# Mutating a minibinder against an archaeal RNA ligase

The target was 2'-5' RNA ligase from Parvarchaeum.

Target sequence: MNRYFIAVEIPEKTKEDIFSFFYKKLDKKITGKFVDKEKLHITLLFLGDFEIKKELIDFIKEMKFSIPINIKGIGAFPSIKNPKTIYARVHGNLNEHYEKLCSFLSMKKESNFTPHVTLCRAKQVIDKIDEKEFESNDFSFIADSLHIFNSDFSNYYRII

Starting binder: RLSAEGQEFLDKHEDEFFDVWLIQEESYPGFESEEDYEEAELKAFLEFAAEYLPPETIERFLQ

Modelled complex:
């Protein structure tokens, strides 16, 4: 079963920065499953077991943009007080590209699309998470391309 | 909502499922309640389990 998704790649330096800053702090706060550093990314759209047509590939390759991305702060689903999925907050305007993808694929546009970098799934909270601990540093890069990945149970495979 | 049989399967496959879930949850803009998050996660788990198990077994995973 294929698990395709469309995402911004995070530069290796920024992945190292995220790993060094967020993971060390979170390991003291929760037990759970952390996303391997090499797998860190910003998803725009999850496709799942989807037929990847040439028209989509061409559409993505022809999207030209240059968007400043800043990674600062922490969030959680459903909430920081009951954190099950923990993520780094992404600051940067990816909404236009998200909406173009949804329109091209005839998929529902969510009105509150919020790009983020998923860090871990928490099984147990050991110590209370204070959001201010994660606001002392930030990390920036320029996003200029979208990519399609496929995921199996252990690995991500870049398709384009 | 997950039965004891369903929970046992999840416990056995937890790492594999969480790899899947951590990608799929990114397609949600957010979760307004704990119940909304749990419902989305349960749906993703049942779809994951369907790769291993027939539909009649999956039906026993729900209470």
């Amino acid at each position: 079963m294929n698990r395709y998704f469309i995402a911004v790649e995070i530069p290796e330096k920024t992945k190292e920065d995220i790993f060094s800053f967020f993971y060390k702090k979170l390991d003291k706060k929760i037990t759970g499953k952390f996303v391997d550093k090499e797998k860190l990314h910003i998803t725009l759209l999850f496709l799942g077991d989807f037929e990847i047509k040439k028209e989509l590939i061409d559409f993505i390759k022809e999207m030209k943009f240059s968007i400043p991305i800043n990674i600062k702060g922490i969030g959680a689903f459903p909430s920081i007080k009951n954190p099950k999925t923990i993520y780094a907050r992404v600051h940067g305007n990816l909404n236009e590209h998200y909406e173009k993808l949804c329109s091209f694929l005839s998929m529902k546009k969510e009105s509150n699309f919020t790009p983020h970098v998923t860090l871990c799934r928490a099984k147990q909270v050991i110590d209370k998470i204070d959001e201010k601990e994660f606001e002392s540093n930030d990390f920036s890069f320029i996003a200029d391309s979208l990519h399609i990945f496929n995921s199996d149970f252990s690995n991500y495979y870049r398709i384009i | 909502r997950l039965s004891a049989e369903g929970q046992e399967f999840l416990d056995k496959h937890e790492d594999e499922f969480f790899d899947v879930w951590l990608i799929q949850e990114e397609s949600y803009p957010g979760f307004e309640s704990e119940e909304d998050y749990e419902e989305a996660e349960l749906k993703a788990f049942l779809e994951f389990a369907a790769e291993y198990l027939p539909p009649e077994t999956i039906e026993r995973f729900l209470q």

Every structure and mutation effect here came from computational prediction, not measurement.

## Round 1: I23L + E25L

The I23L + E25L variant was predicted to bind about as well as the starting design, which remained the incumbent. In the binder's first helix, L23 still rested on target F5 and F46 but lost Y156. L25 kept target F77 and T85 while giving up a hydrogen bond to T118.

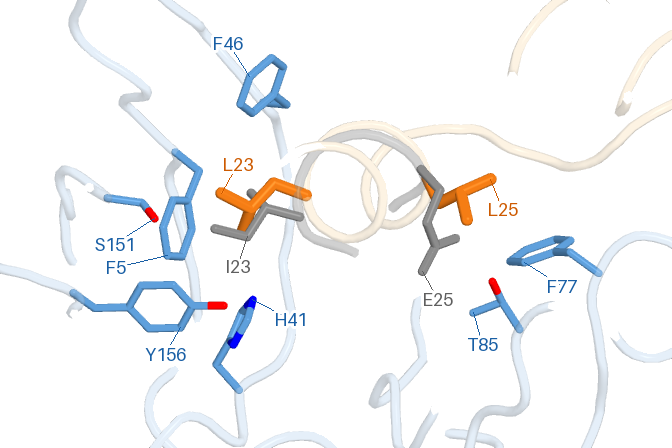
I23L + E25L near target F5, F46, F77 and T85, with old side chains gray, new ones orange and target residues blue. Only one of the repeated predictions is pictured each time, with dashes for its possible hydrogen bonds; the text follows the consensus of the predictions, so the two can differ.

## Round 2: D19E + I23L + E26G

D19E + I23L + E26G seemed to help predicted binding and became the incumbent. The longer E19 formed a salt bridge with target K39 instead of K33, and L23 retained isoleucine's aromatic partners. G26 shed hydrogen bonds to target H41, T43 and T118. Burying a glutamate there may have cost more than those bonds repaid, though no mutation was isolated.

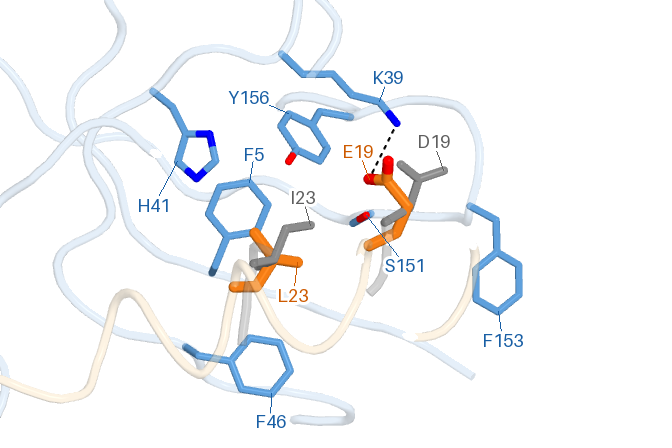
I23L and D19E near target F5, K39, F46 and Y156.

## Round 3: E16F + E51D

Here E16F + E51D lowered predicted binding, and both were dropped. F16 only grazed target F153, which glutamate had leaned against. On the second helix, D51 kept target M1 but lost the salt bridge to R3, plausibly because aspartate is shorter.

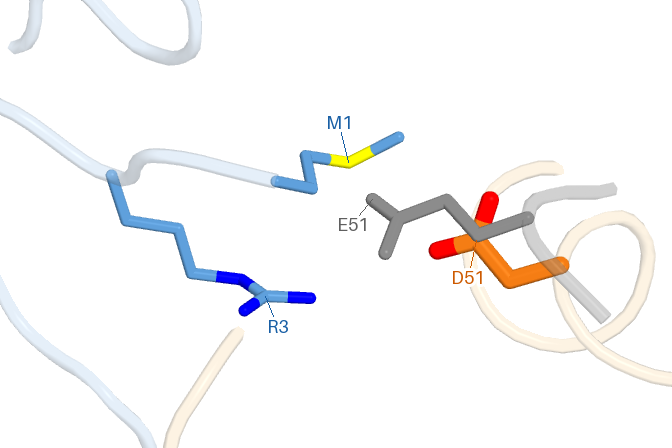
E51D beside target M1 and R3.

## Round 4: F18Y + L22M + E41D

Checked in silico, F18Y + L22M + E41D looked like a downgrade. Y18 traded target V35 and C120 for K33 and K123, while M22 settled against a patch including V35, T118 and C120. D41 held target R121 but lost K84. Methionine's added contact evidently did not offset the other changes.

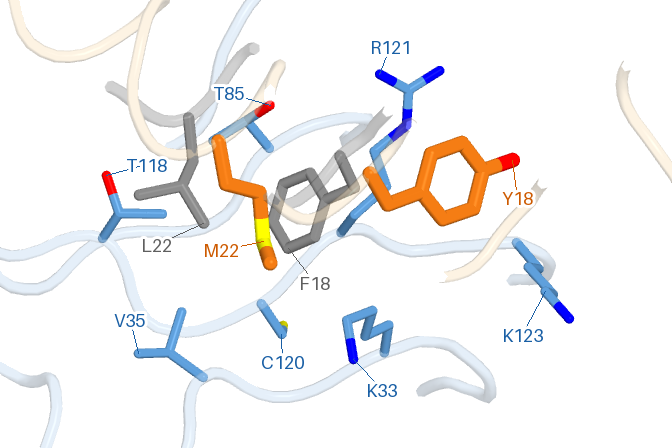
F18Y + L22M among target K33, V35, C120 and R121.

## Round 5: E14N + E19A

The E14N + E19A variant was a weaker predicted binder than the incumbent. N14 gained a hydrogen bond to target R121, but A19 touched target F153 in place of the K39 salt bridge. Removing acids beside this lysine-rich surface may have been costly.

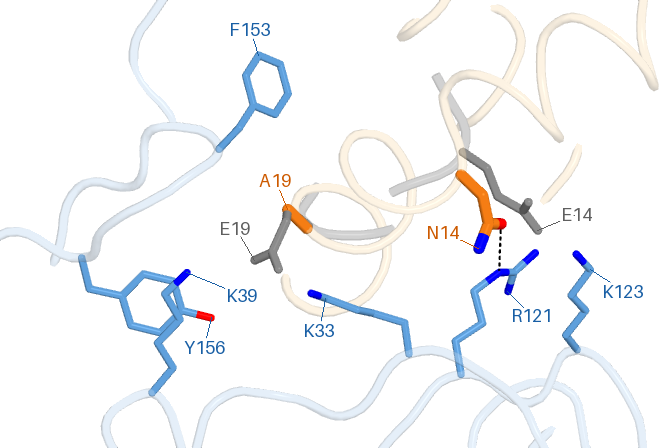
E19A and E14N near target K39, R121 and F153.

## Round 6: E16K + L23E + E34Q

E16K + L23E + E34Q appeared to hurt modelled binding. The binder shifted, with E23 leaving target F5 and F46 for salt bridges to R3 and K39, suggesting that the aromatic patch disfavored charge. K16 let go of target F153, and Q34 lost hydrogen bonds to target S79 and N82.

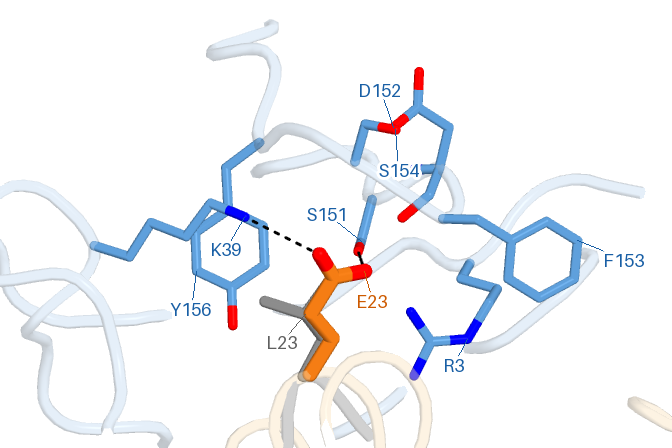
L23E near target R3, K39 and S151, with the old binder laid onto the new pose.

## Round 7: E16F + E19V

Here E16F + E19V reduced expected binding. Both new side chains touched target F153, but valine could not keep the salt bridge to target K39. As in round 5, a nonpolar contact seemed a poor substitute for that charge pair.

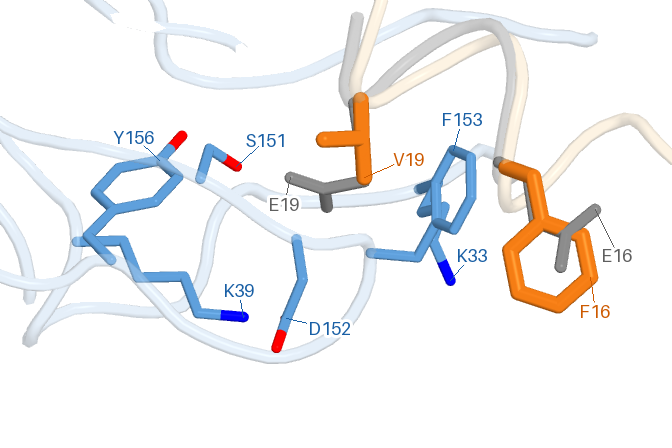
E19V and E16F near target K39 and F153.

## Round 8: E14Q + G30L

In silico, E14Q + G30L looked like a wash, so the incumbent stayed. Q14 leaned on target K123, and L30 reached from the binder's loop to target F77 and T114. Binder F18 meanwhile lost target V35 and C120, perhaps cancelling those gains.

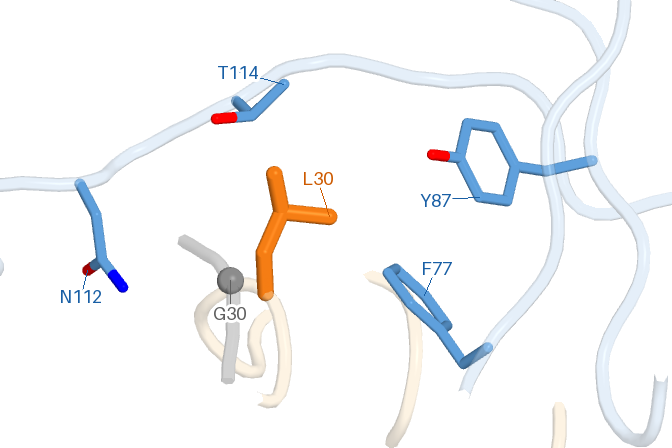
G30L beside target F77 and T114.

## Round 9: P29L + E34I

The P29L + E34I variant was predicted to bind less well than the incumbent. L29 swapped target E110, N112 and F113 for Y87, T114 and H116. I34 touched target P78 and K84, but its hydrocarbon side chain could not replace glutamate's hydrogen bonds to S79 and N82.

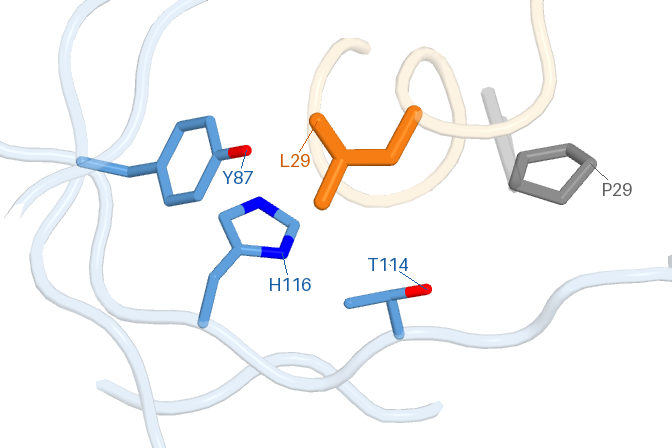
P29L near target Y87, T114 and H116, with the old binder laid onto the new pose.

## Round 10: L22F + E41M

L22F + E41M seemed to hurt predicted binding badly. F22 pressed against target V35, T118 and R121, while binder F18 lost V35 and C120, possibly through crowding. Uncharged M41 forfeited the salt bridges to target K84 and R121 and found no lasting partner.

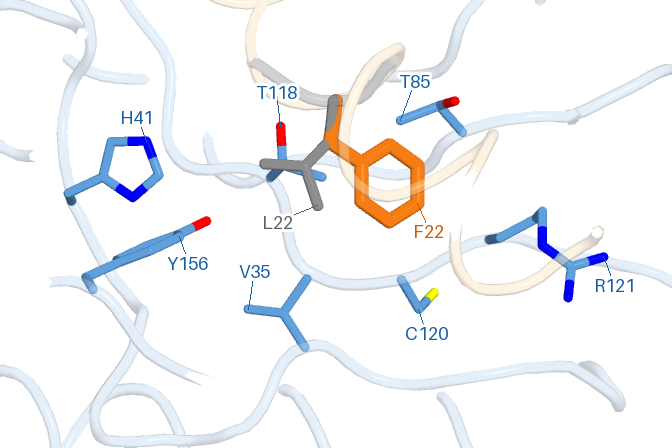
L22F among target V35, T118 and R121.

## Round 11: E19L + Q24Y

Here E19L + Q24Y lowered computed binding. Y24 met target F46 just as glutamine had. L19, like alanine and valine before it, touched target F153 and gave up K39, strengthening the case for an acid at this position.

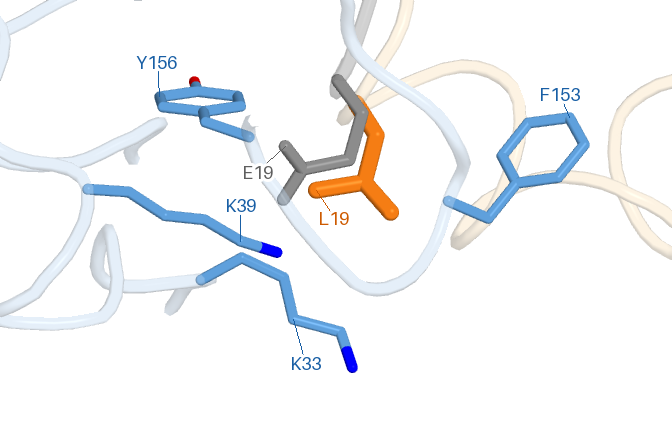
E19L near target K39 and F153.

## Round 12: L23Q + G30Y + E34M

Checked computationally, L23Q + G30Y + E34M looked like a major downgrade. The variant could not be placed reliably, so its contacts offered no explanation. It made the residue facing target F5 and F46 polar, added bulk to the loop and removed a hydrogen-bonding glutamate, any of which could have mattered.

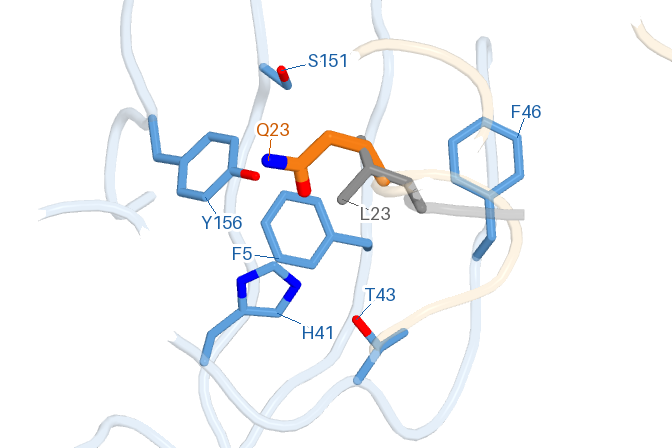
L23Q near target F5, F46 and Y156, with the variant laid onto the earlier design's pose.

## Round 13: L10Y + Y28H

The L10Y + Y28H variant was a better predicted binder and took over as incumbent. Neither original residue had held on to the target. Y10, early in the first helix, now hydrogen-bonded to target R121, while H28 in the loop just brushed target E110. The new bond was a plausible contributor, though tyrosine was never tested alone.

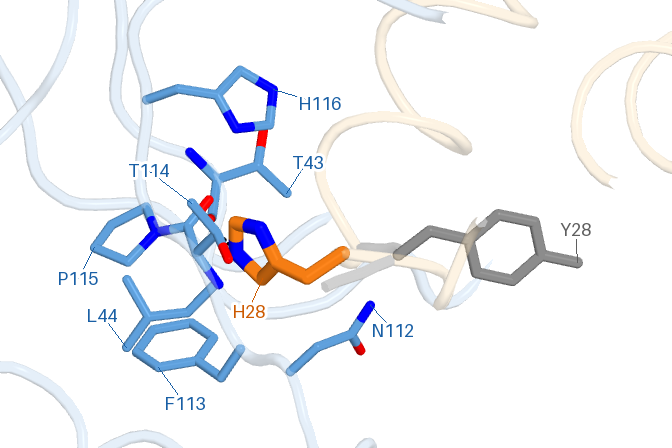
Y28H beside target N112, F113, T114 and H116.

## Round 14: E25L + P29G

E25L + P29G appeared to help modelled binding, and both mutations joined the incumbent. L25 stayed against target F77 and T85, minus a hydrogen bond to T85. G29 bonded backbone to backbone with target N112, and binder G26 and S27 gained hydrogen bonds to target H116 and L44. Glycine's flexibility may have let the loop settle. E25L had shown no gain in round 1, though in different company.

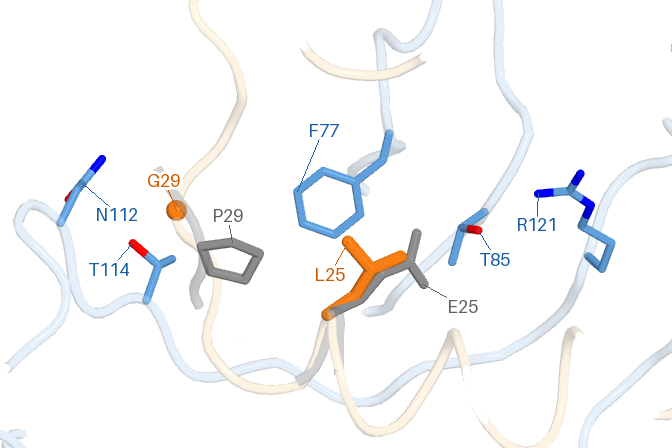
E25L + P29G near target F77, T85 and N112.

## Round 15: F18L + F31M + E41T

Here F18L + F31M + E41T sharply lowered predicted binding. F18 had spanned target V35, T85, T118, C120 and R121, whereas the smaller leucine reached only R121. M31 scarcely met target F77, and T41 lost the R121 salt bridge. Aromatic packing and charge pairing went together, so neither could be singled out.

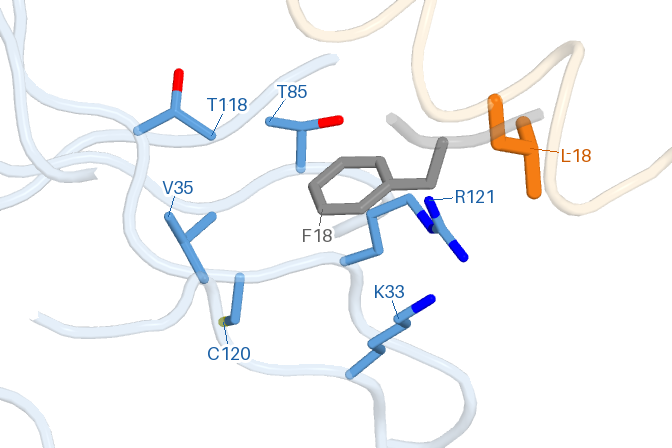
F18L among target V35, T85, T118, C120 and R121.

## Round 16: L22Y + G26M + G30L

In silico, L22Y + G26M + G30L looked like a steep downgrade. Y22 added target V35 and a hydrogen bond to Y156, M26 met target H41 and T43, and L30 spread over target F77, Y87 and T114. However, binder F18 lost target T118, and binder S27 lost target L44 and F113. The added bulk may have disturbed a close fit.

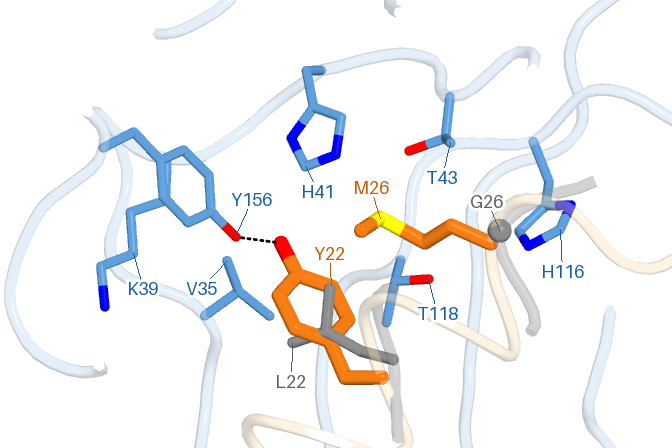
L22Y and G26M near target V35, H41, T43 and Y156.

## What the predictions favor

The best design came from round 14 and was predicted to bind far better than the start, with a confidently modelled interface. It carried L10Y + D19E + I23L + E25L + E26G + Y28H + P29G.

Final binder: RLSAEGQEFYDKHEDEFFEVWLLQLGSHGGFESEEDYEEAELKAFLEFAAEYLPPETIERFLQ

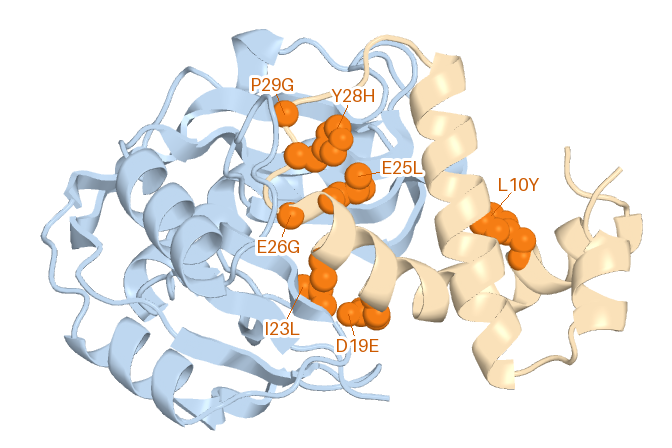
The final complex, with the target pale blue, the binder pale orange and side chains that differ from the start as orange spheres.

Mutations always came in groups, so these preferences are inferences. The predictions favor a nonpolar center on the binder's first helix: F18 over target V35 and C120, a leucine-sized residue at 22, and L23 against target F5 and F46. Binder L25, F31 and Y37 cover target F77, while binder F48 and Y52 meet target F153.

Around that center, they favor polar partners: binder E19 for target K39, binder E41 and Y10 for target R121, and binder E34 for target S79 and N82. Glycines at binder positions 26 and 29 appear to suit close backbone contact with target H116 and N112.

They disfavor nonpolar residues at binder positions 19 and 34, polar ones at 23, replacing F18 or E41, and extra bulk at 22 or 26, even when the larger side chain touches more of the target.